A binder for this site on an ASCH domain-containing protein from Hyphomicrobiales faces a mixed chemical problem. Oily side chains lie among charged and polar ones across strands, loops and a helix, and covering the former means finding partners for any of the latter that lose their water. The candidate here is a 93-residue helical minibinder. Every structure and binding outcome below is computed, not measured.

Target sequence: MATVDTFFIQPFRTHRKRLVPGQRVLAKTKHHALRDGERLGRTAEGLAVIHVSADDETGEVSALDVLARHGLIPEEFEEQIRAL

Starting binder: SRRERRAALRRARRLNREVQRAIRDPGSTAAELRRALARHYRGVQDLAAYDPDAFELSLRFAVIQGEFERHPDMPPADQKRYLRHLVRAFQAF

Backbone model:
Amino acid sequence: MATVDTFFIQPFRTHRKRLVPGQRVLAKTKHHALRDGERLGRTAEGLAVIHVSADDETGEVSALDVLARHGLIPEEFEEQIRAL
Amino acid sequence: SRRERRAALRRARRLNREVQRAIRDPGSTAAELRRALARHYRGVQDLAAYDPDAFELSLRFAVIQGEFERHPDMPPADQKRYLRHLVRAFQAF
Repeated sequence: MATVDTFFIQPFRTHRKRLVPGQRVLAKTKHHALRDGERLGRTAEGLAVIHVSADDETGEVSALDVLARHGLIPEEFEEQIRAL
Repeated sequence: SRRERRAALRRARRLNREVQRAIRDPGSTAAELRRALARHYRGVQDLAAYDPDAFELSLRFAVIQGEFERHPDMPPADQKRYLRHLVRAFQAF
């Protein structure tokens, strides 16, 4: 099975006094993810740019990196990233 | 809250069953299978707002949706193969 590298922009928003993940955005490349993440990060409550390496058939994640952080990032998210 | 989590989980389970039915139906079109994936993925993303353990599961869905987007001409048989993996991952959750 081959590995695919995928880049996402993960926003966070407040819901009932907790910071929760919002709807994820797929980016075409690392460069687009960082550029669009910086732009969106200026107005987002919280946003992380992430790089996921995964099996291209099953989606099983083998590696996850946070490339950039903007605003408020839940500690719970940071813990989940470290556990992967 | 526990009530919101339970409601989100029920919705995600219903969407999982819709994907299973779409896989079993020999008449399912590529467009119908993409729509079923998109709906189920959104359900798992919504669940992650109330159940942090669903975050990693949502990443698996996001990767596969990306594969569907990179291959717009993928035939239904191949789509069903990918979707079976996701259905199993959700059921194991």

Each variant is built on the template, meaning the best design so far, and compared with it. Edits are always in the binder.

In helix 1, binder E4 hydrogen-bonds to target H15 and forms a salt bridge with target R16. In helix 3, binder I64 rests on target T58 and G59. Could E4D+I64K boost binding?

Prediction: No, it likely reduces binding. D4 pairs with target R18 instead, and K64 hydrogen-bonds to the target backbone at D56 and E57. The shorter acid or the lost oily packing could be responsible.

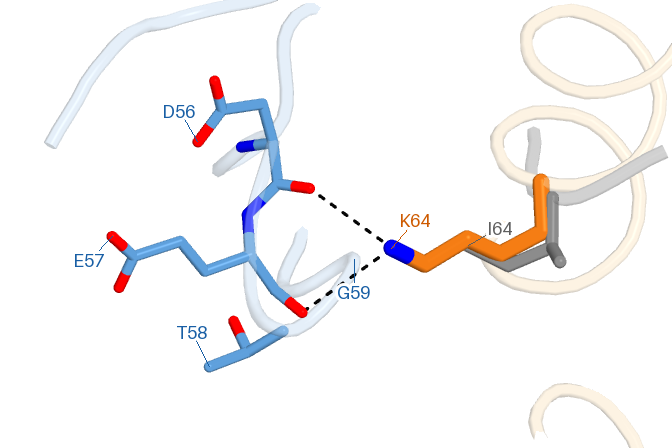
I64K beside target D56, E57, T58 and G59, with the old side chain gray, the new one orange and target residues blue. These views use one predicted model apiece and draw its polar contacts as dashes; only those that persist from model to model count as bonds in the text.

Binder R60, in helix 3, lies against the target loop at G59 and E60. Where does R60N stand relative to the template?

Prediction: Level with the template, which stays. N60 still touches target G59, suggesting that arginine's length and charge add little here.

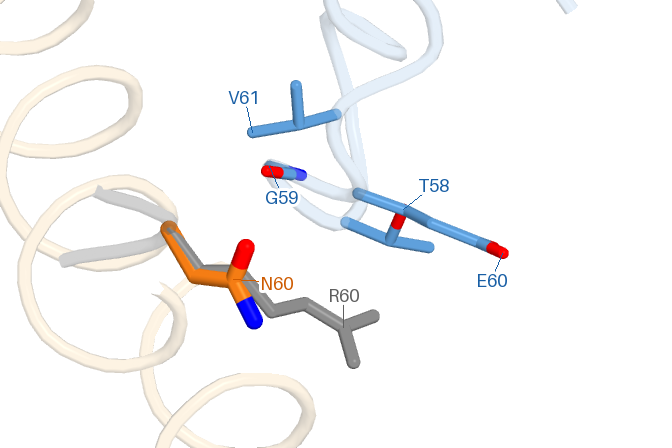
R60N with target T58, G59, E60 and V61.

Also in helix 3, binder P52 hydrogen-bonds through its backbone to target Q80, while binder E67 grazes target V4 and D56. Is P52A+E67G favourable or unfavourable for binding?

Prediction: Strongly unfavourable. A52 keeps the backbone bond, G67 has no lasting contact, and binder R81 loses its salt bridge to target E57. Removing a rigid proline and adding a flexible glycine may loosen the helix.

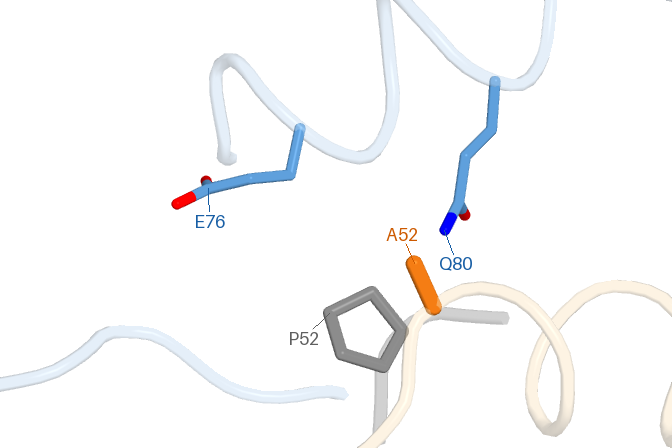
P52A near target E76 and Q80.

Further along helix 3, binder R70 only brushes target V4 and T6. What does R70F mean for target engagement?

Prediction: Probably weaker engagement. F70 settles against target L26, A27 and K28, but binder Y41 and Q45 lose their hydrogen bonds to target R24. The ring may gain its packing by pulling the binder away from better contacts.

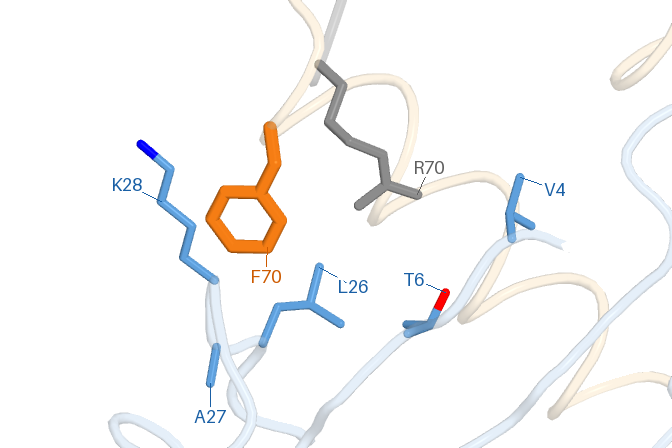
R70F among target V4, T6, L26, A27 and K28.

Binder Y50, in helix 2, both leans on and hydrogen-bonds to target H15. Would Y50F make the binder better?

Prediction: Probably, yes, and this variant becomes the template. F50 stays against target H15 without the hydrogen bond, while binder L59 gains contact with target F8 and L64. Releasing that bond may let the binder sit more comfortably.

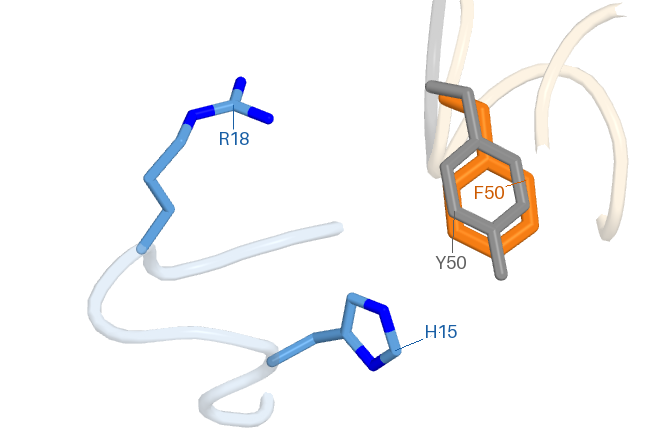
Y50F beside target H15 and R18.

Binder F50 now rests on target H15, and binder E67 on target V4. Is F50S+E67Q predicted to bind more strongly?

Prediction: Yes, it appears to, and both edits carry forward. S50 has no stable target contact, so a ring seems dispensable there. Q67 keeps touching target V4 and adds a hydrogen bond to the backbone of target D56. A neutral amide plausibly suits this acidic loop better than another acid, though neither edit is tested alone.

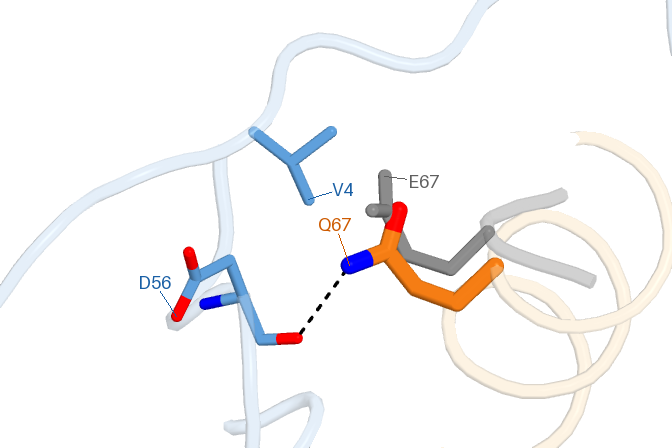
E67Q with target V4 and D56.

Binder R42, in helix 2, hydrogen-bonds to target Q23, while binder Q67 spans target V4 and D56. Could R42D+Q67E strengthen binding?

Prediction: No, it likely weakens it. Both new acids lose the hydrogen bonds and merely skim their target neighbours. A charged glutamate cannot donate a hydrogen bond as glutamine can, which may explain part of the decline.

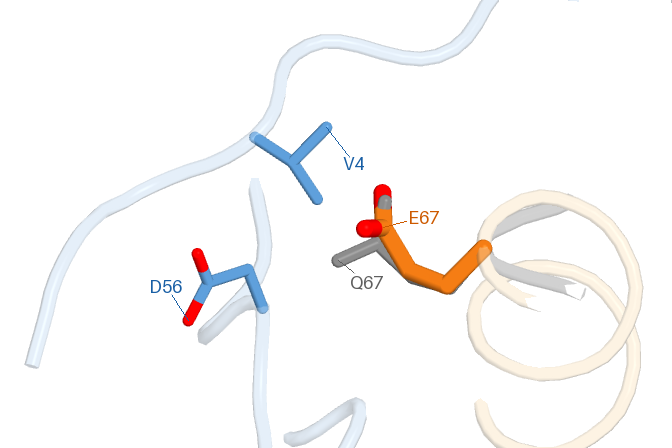
Q67E with target V4 and D56.

In helix 3, binder F55 nestles against target F77 and Q80. Binder R60 lies along target T58, G59 and E60, bonding to the T58 backbone. Where does F55Q+R60H stand against the template?

Prediction: Far behind it. Q55 touches target Q80 and hydrogen-bonds to target R24, but leaves F77. H60 bonds to the target backbone at T58 and E60. Since position 60 tolerates asparagine, the lost aromatic packing at 55 is the likelier cause, though histidine may contribute.

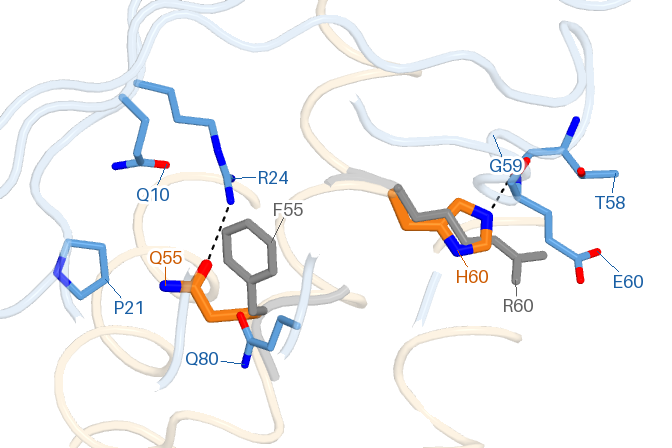
F55Q+R60H with target Q10, P21, R24, T58, G59, E60 and Q80.

Early in helix 3, binder D53 grazes target Q80 and binder E56 rests on target L84. Is D53W+E56F favourable or unfavourable?

Prediction: Unfavourable. W53 still hardly reaches target Q80. F56 contacts target Q80 and L84, while binder F55 loses Q80 and picks up target Q10. The new rings may disturb their neighbour while burying too little surface to compensate.

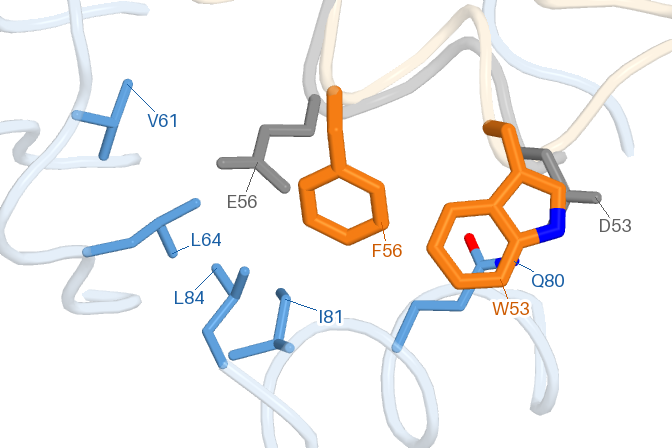
D53W+E56F near target V61, L64, Q80, I81 and L84.

Back in helix 2, binder R42 offers its hydrogen bond to target Q23. How does R42T affect engagement?

Prediction: Probably no change, so the template stays. T42 makes only glancing contact with target Q23, implying that the bond is expendable. This points toward Q67E in the earlier R42D+Q67E pair, although an acid at 42 could carry its own cost.

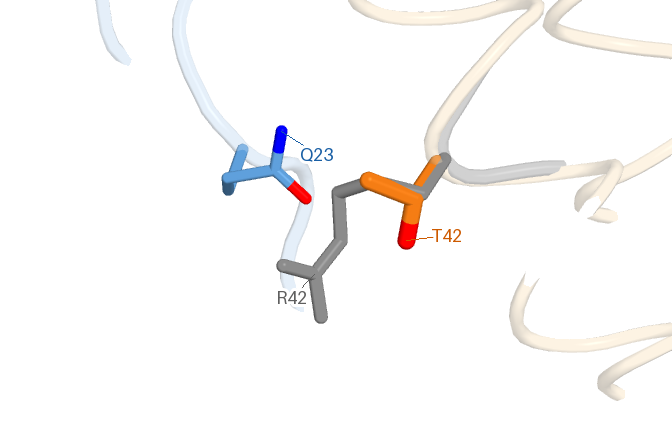
R42T beside target Q23.

Binder V63, midway along helix 3, fits against target A54 and G59. Would V63W improve the binder?

Prediction: Probably not; it looks far worse. No reliable bound arrangement emerges, so there are no new contacts to read. Valine's partners are tiny residues, suggesting a close approach that leaves no room for tryptophan.

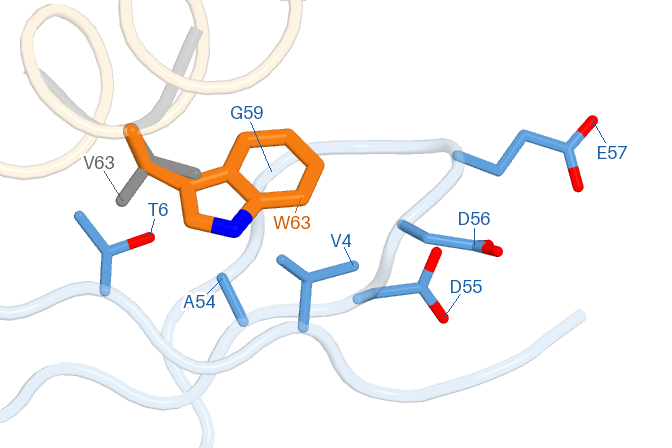
V63W with target V4, T6, A54, D55, D56, E57 and G59.

Binder Y41, in helix 2, hydrogen-bonds to target R24, and binder F55 sits against target F77 and Q80. Is Y41D+F55W predicted to bind more strongly?

Prediction: Yes, it appears to, and it becomes the template. D41 forms a salt bridge with target R24. W55 keeps the old ring's partners, reaches target Q10, P21, I50 and L64, and hydrogen-bonds to Q10. An acid complements arginine, and the larger indole offers both oily surface and an NH donor, so either edit or both could supply the gain.

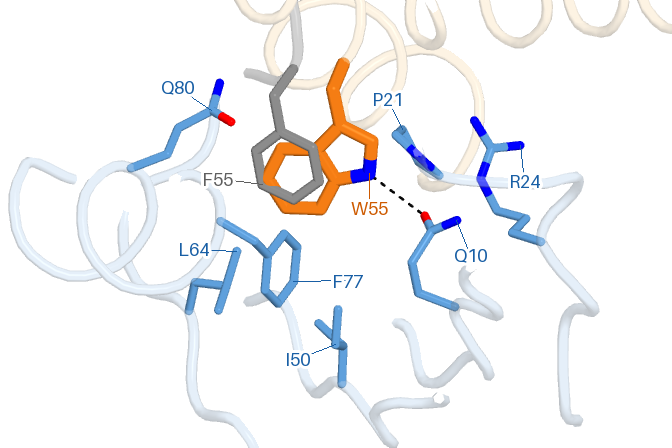
F55W among target Q10, P21, R24, I50, L64, F77 and Q80.

Binder Q45, in helix 2, lies against target Q23 and R24, hydrogen-bonding to the former and to the latter's backbone. Binder P52 makes its backbone bond to target Q80. Could Q45W+P52Q boost affinity?

Prediction: No, it likely reduces it sharply. W45 touches target G22 and Q23 but makes neither hydrogen bond. Q52 keeps its backbone bond and adds contact with target E76. Losing the polar fit at 45, proline's rigidity at 52, or both may be the cause.

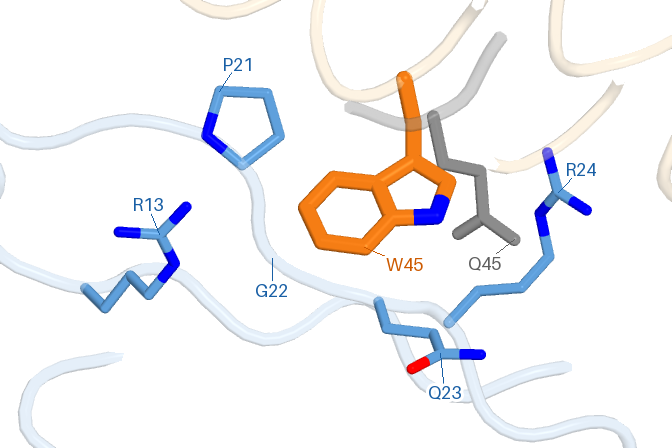
Q45W with target R13, P21, G22, Q23 and R24.

Binder A49, in helix 2, touches target V20. Where does A49S stand relative to the template?

Prediction: Level with it, and the edit is not kept. S49 retains that contact and adds a hydrogen bond to the backbone of target P21. The bond may only repay the cost of taking water from the hydroxyl.

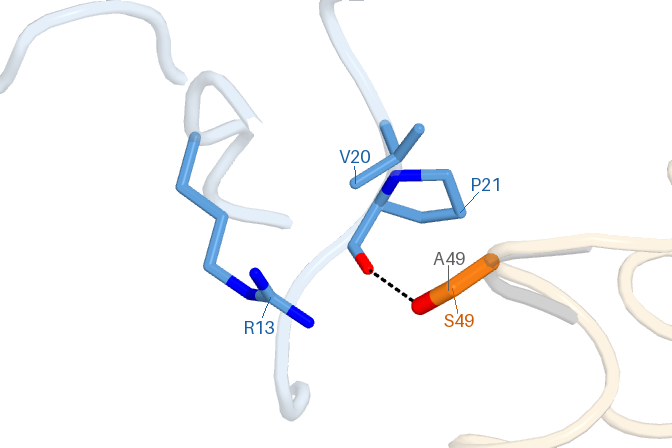
A49S near target R13, V20 and P21.

Binder F61, in helix 3, just brushes target R24, while binder R81, in helix 4, forms a salt bridge with target E57. Is F61I+R81S favourable or unfavourable?

Prediction: Strongly unfavourable. I61 remains marginal, S81 has no persistent contact, and binder Q45 loses its packing against target Q23 and R24. The missing salt bridge is a plausible cause. F61 might also support the binder's own fold, which these contacts cannot show.

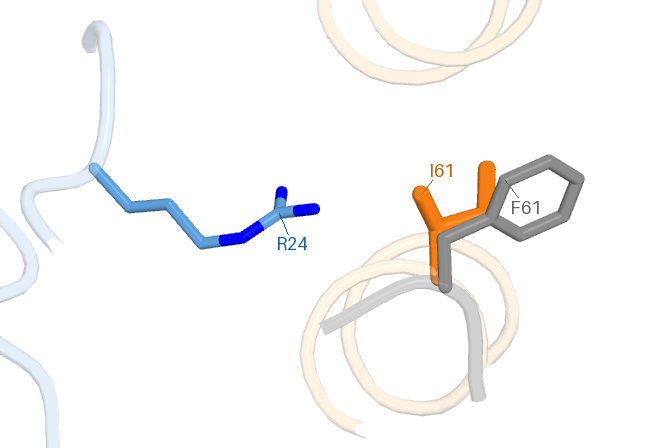
F61I beside target R24.

Binder Q45 holds target Q23 and R24, while binder E69, in helix 3, skims target L26. What does Q45E+E69Y do to engagement?

Prediction: It probably weakens it. E45 keeps the backbone bond to target R24 and adds a salt bridge, and Y69 lies against target L26, A27 and K28. However, binder positions 45 and 46 both lose hydrogen bonds to target Q23. Another acid near binder D41 and D46 may crowd the charges, or the ring may be costly, as R70F appears to be on the same patch.

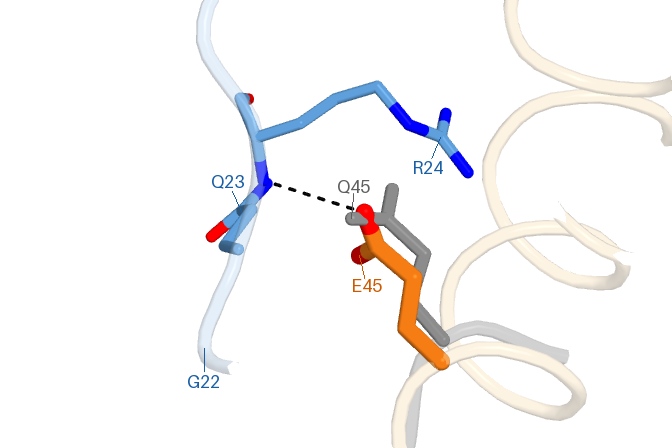
Q45E with target G22, Q23 and R24.

The best design overall is the Y41D+F55W variant, which differs from the start by Y41D+Y50S+F55W+E67Q. It is predicted to bind far better than the starting design, and its interface is modelled with confidence.

Final binder: SRRERRAALRRARRLNREVQRAIRDPGSTAAELRRALARHDRGVQDLAASDPDAWELSLRFAVIQGQFERHPDMPPADQKRYLRHLVRAFQAF

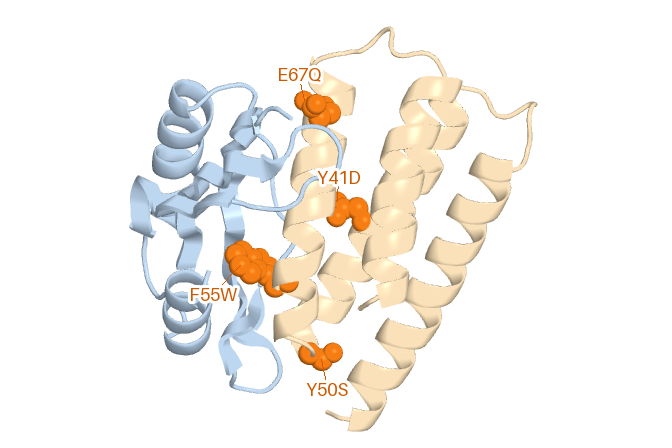
The final complex, with the target pale blue, the binder pale orange and side chains that differ from the start as orange spheres.

The predictions favour a binder whose helix 3 carries the packing: a large aromatic at 55 against target F77 and its neighbours, L59 and A62 over target F8, and a compact side chain at 63 against target A54 and G59. Around that core, they favour an acid at 41 for target R24, glutamine at 45 for target Q23 and R24, glutamine at 67 for the backbone of target D56, and arginine at 81 for target E57. The preferences at 41, 45, 55, 67 and 81 come from paired edits and remain tentative, as does keeping binder P52 and F61.

Binder positions 42, 49, 50 and 60 appear to accept small polar residues. The predictions argue against bulk at 63, glycine within helix 3, and extra aromatic rings at positions such as 53, 56, 69 and 70, where any new contact tends to come with the loss of an existing one.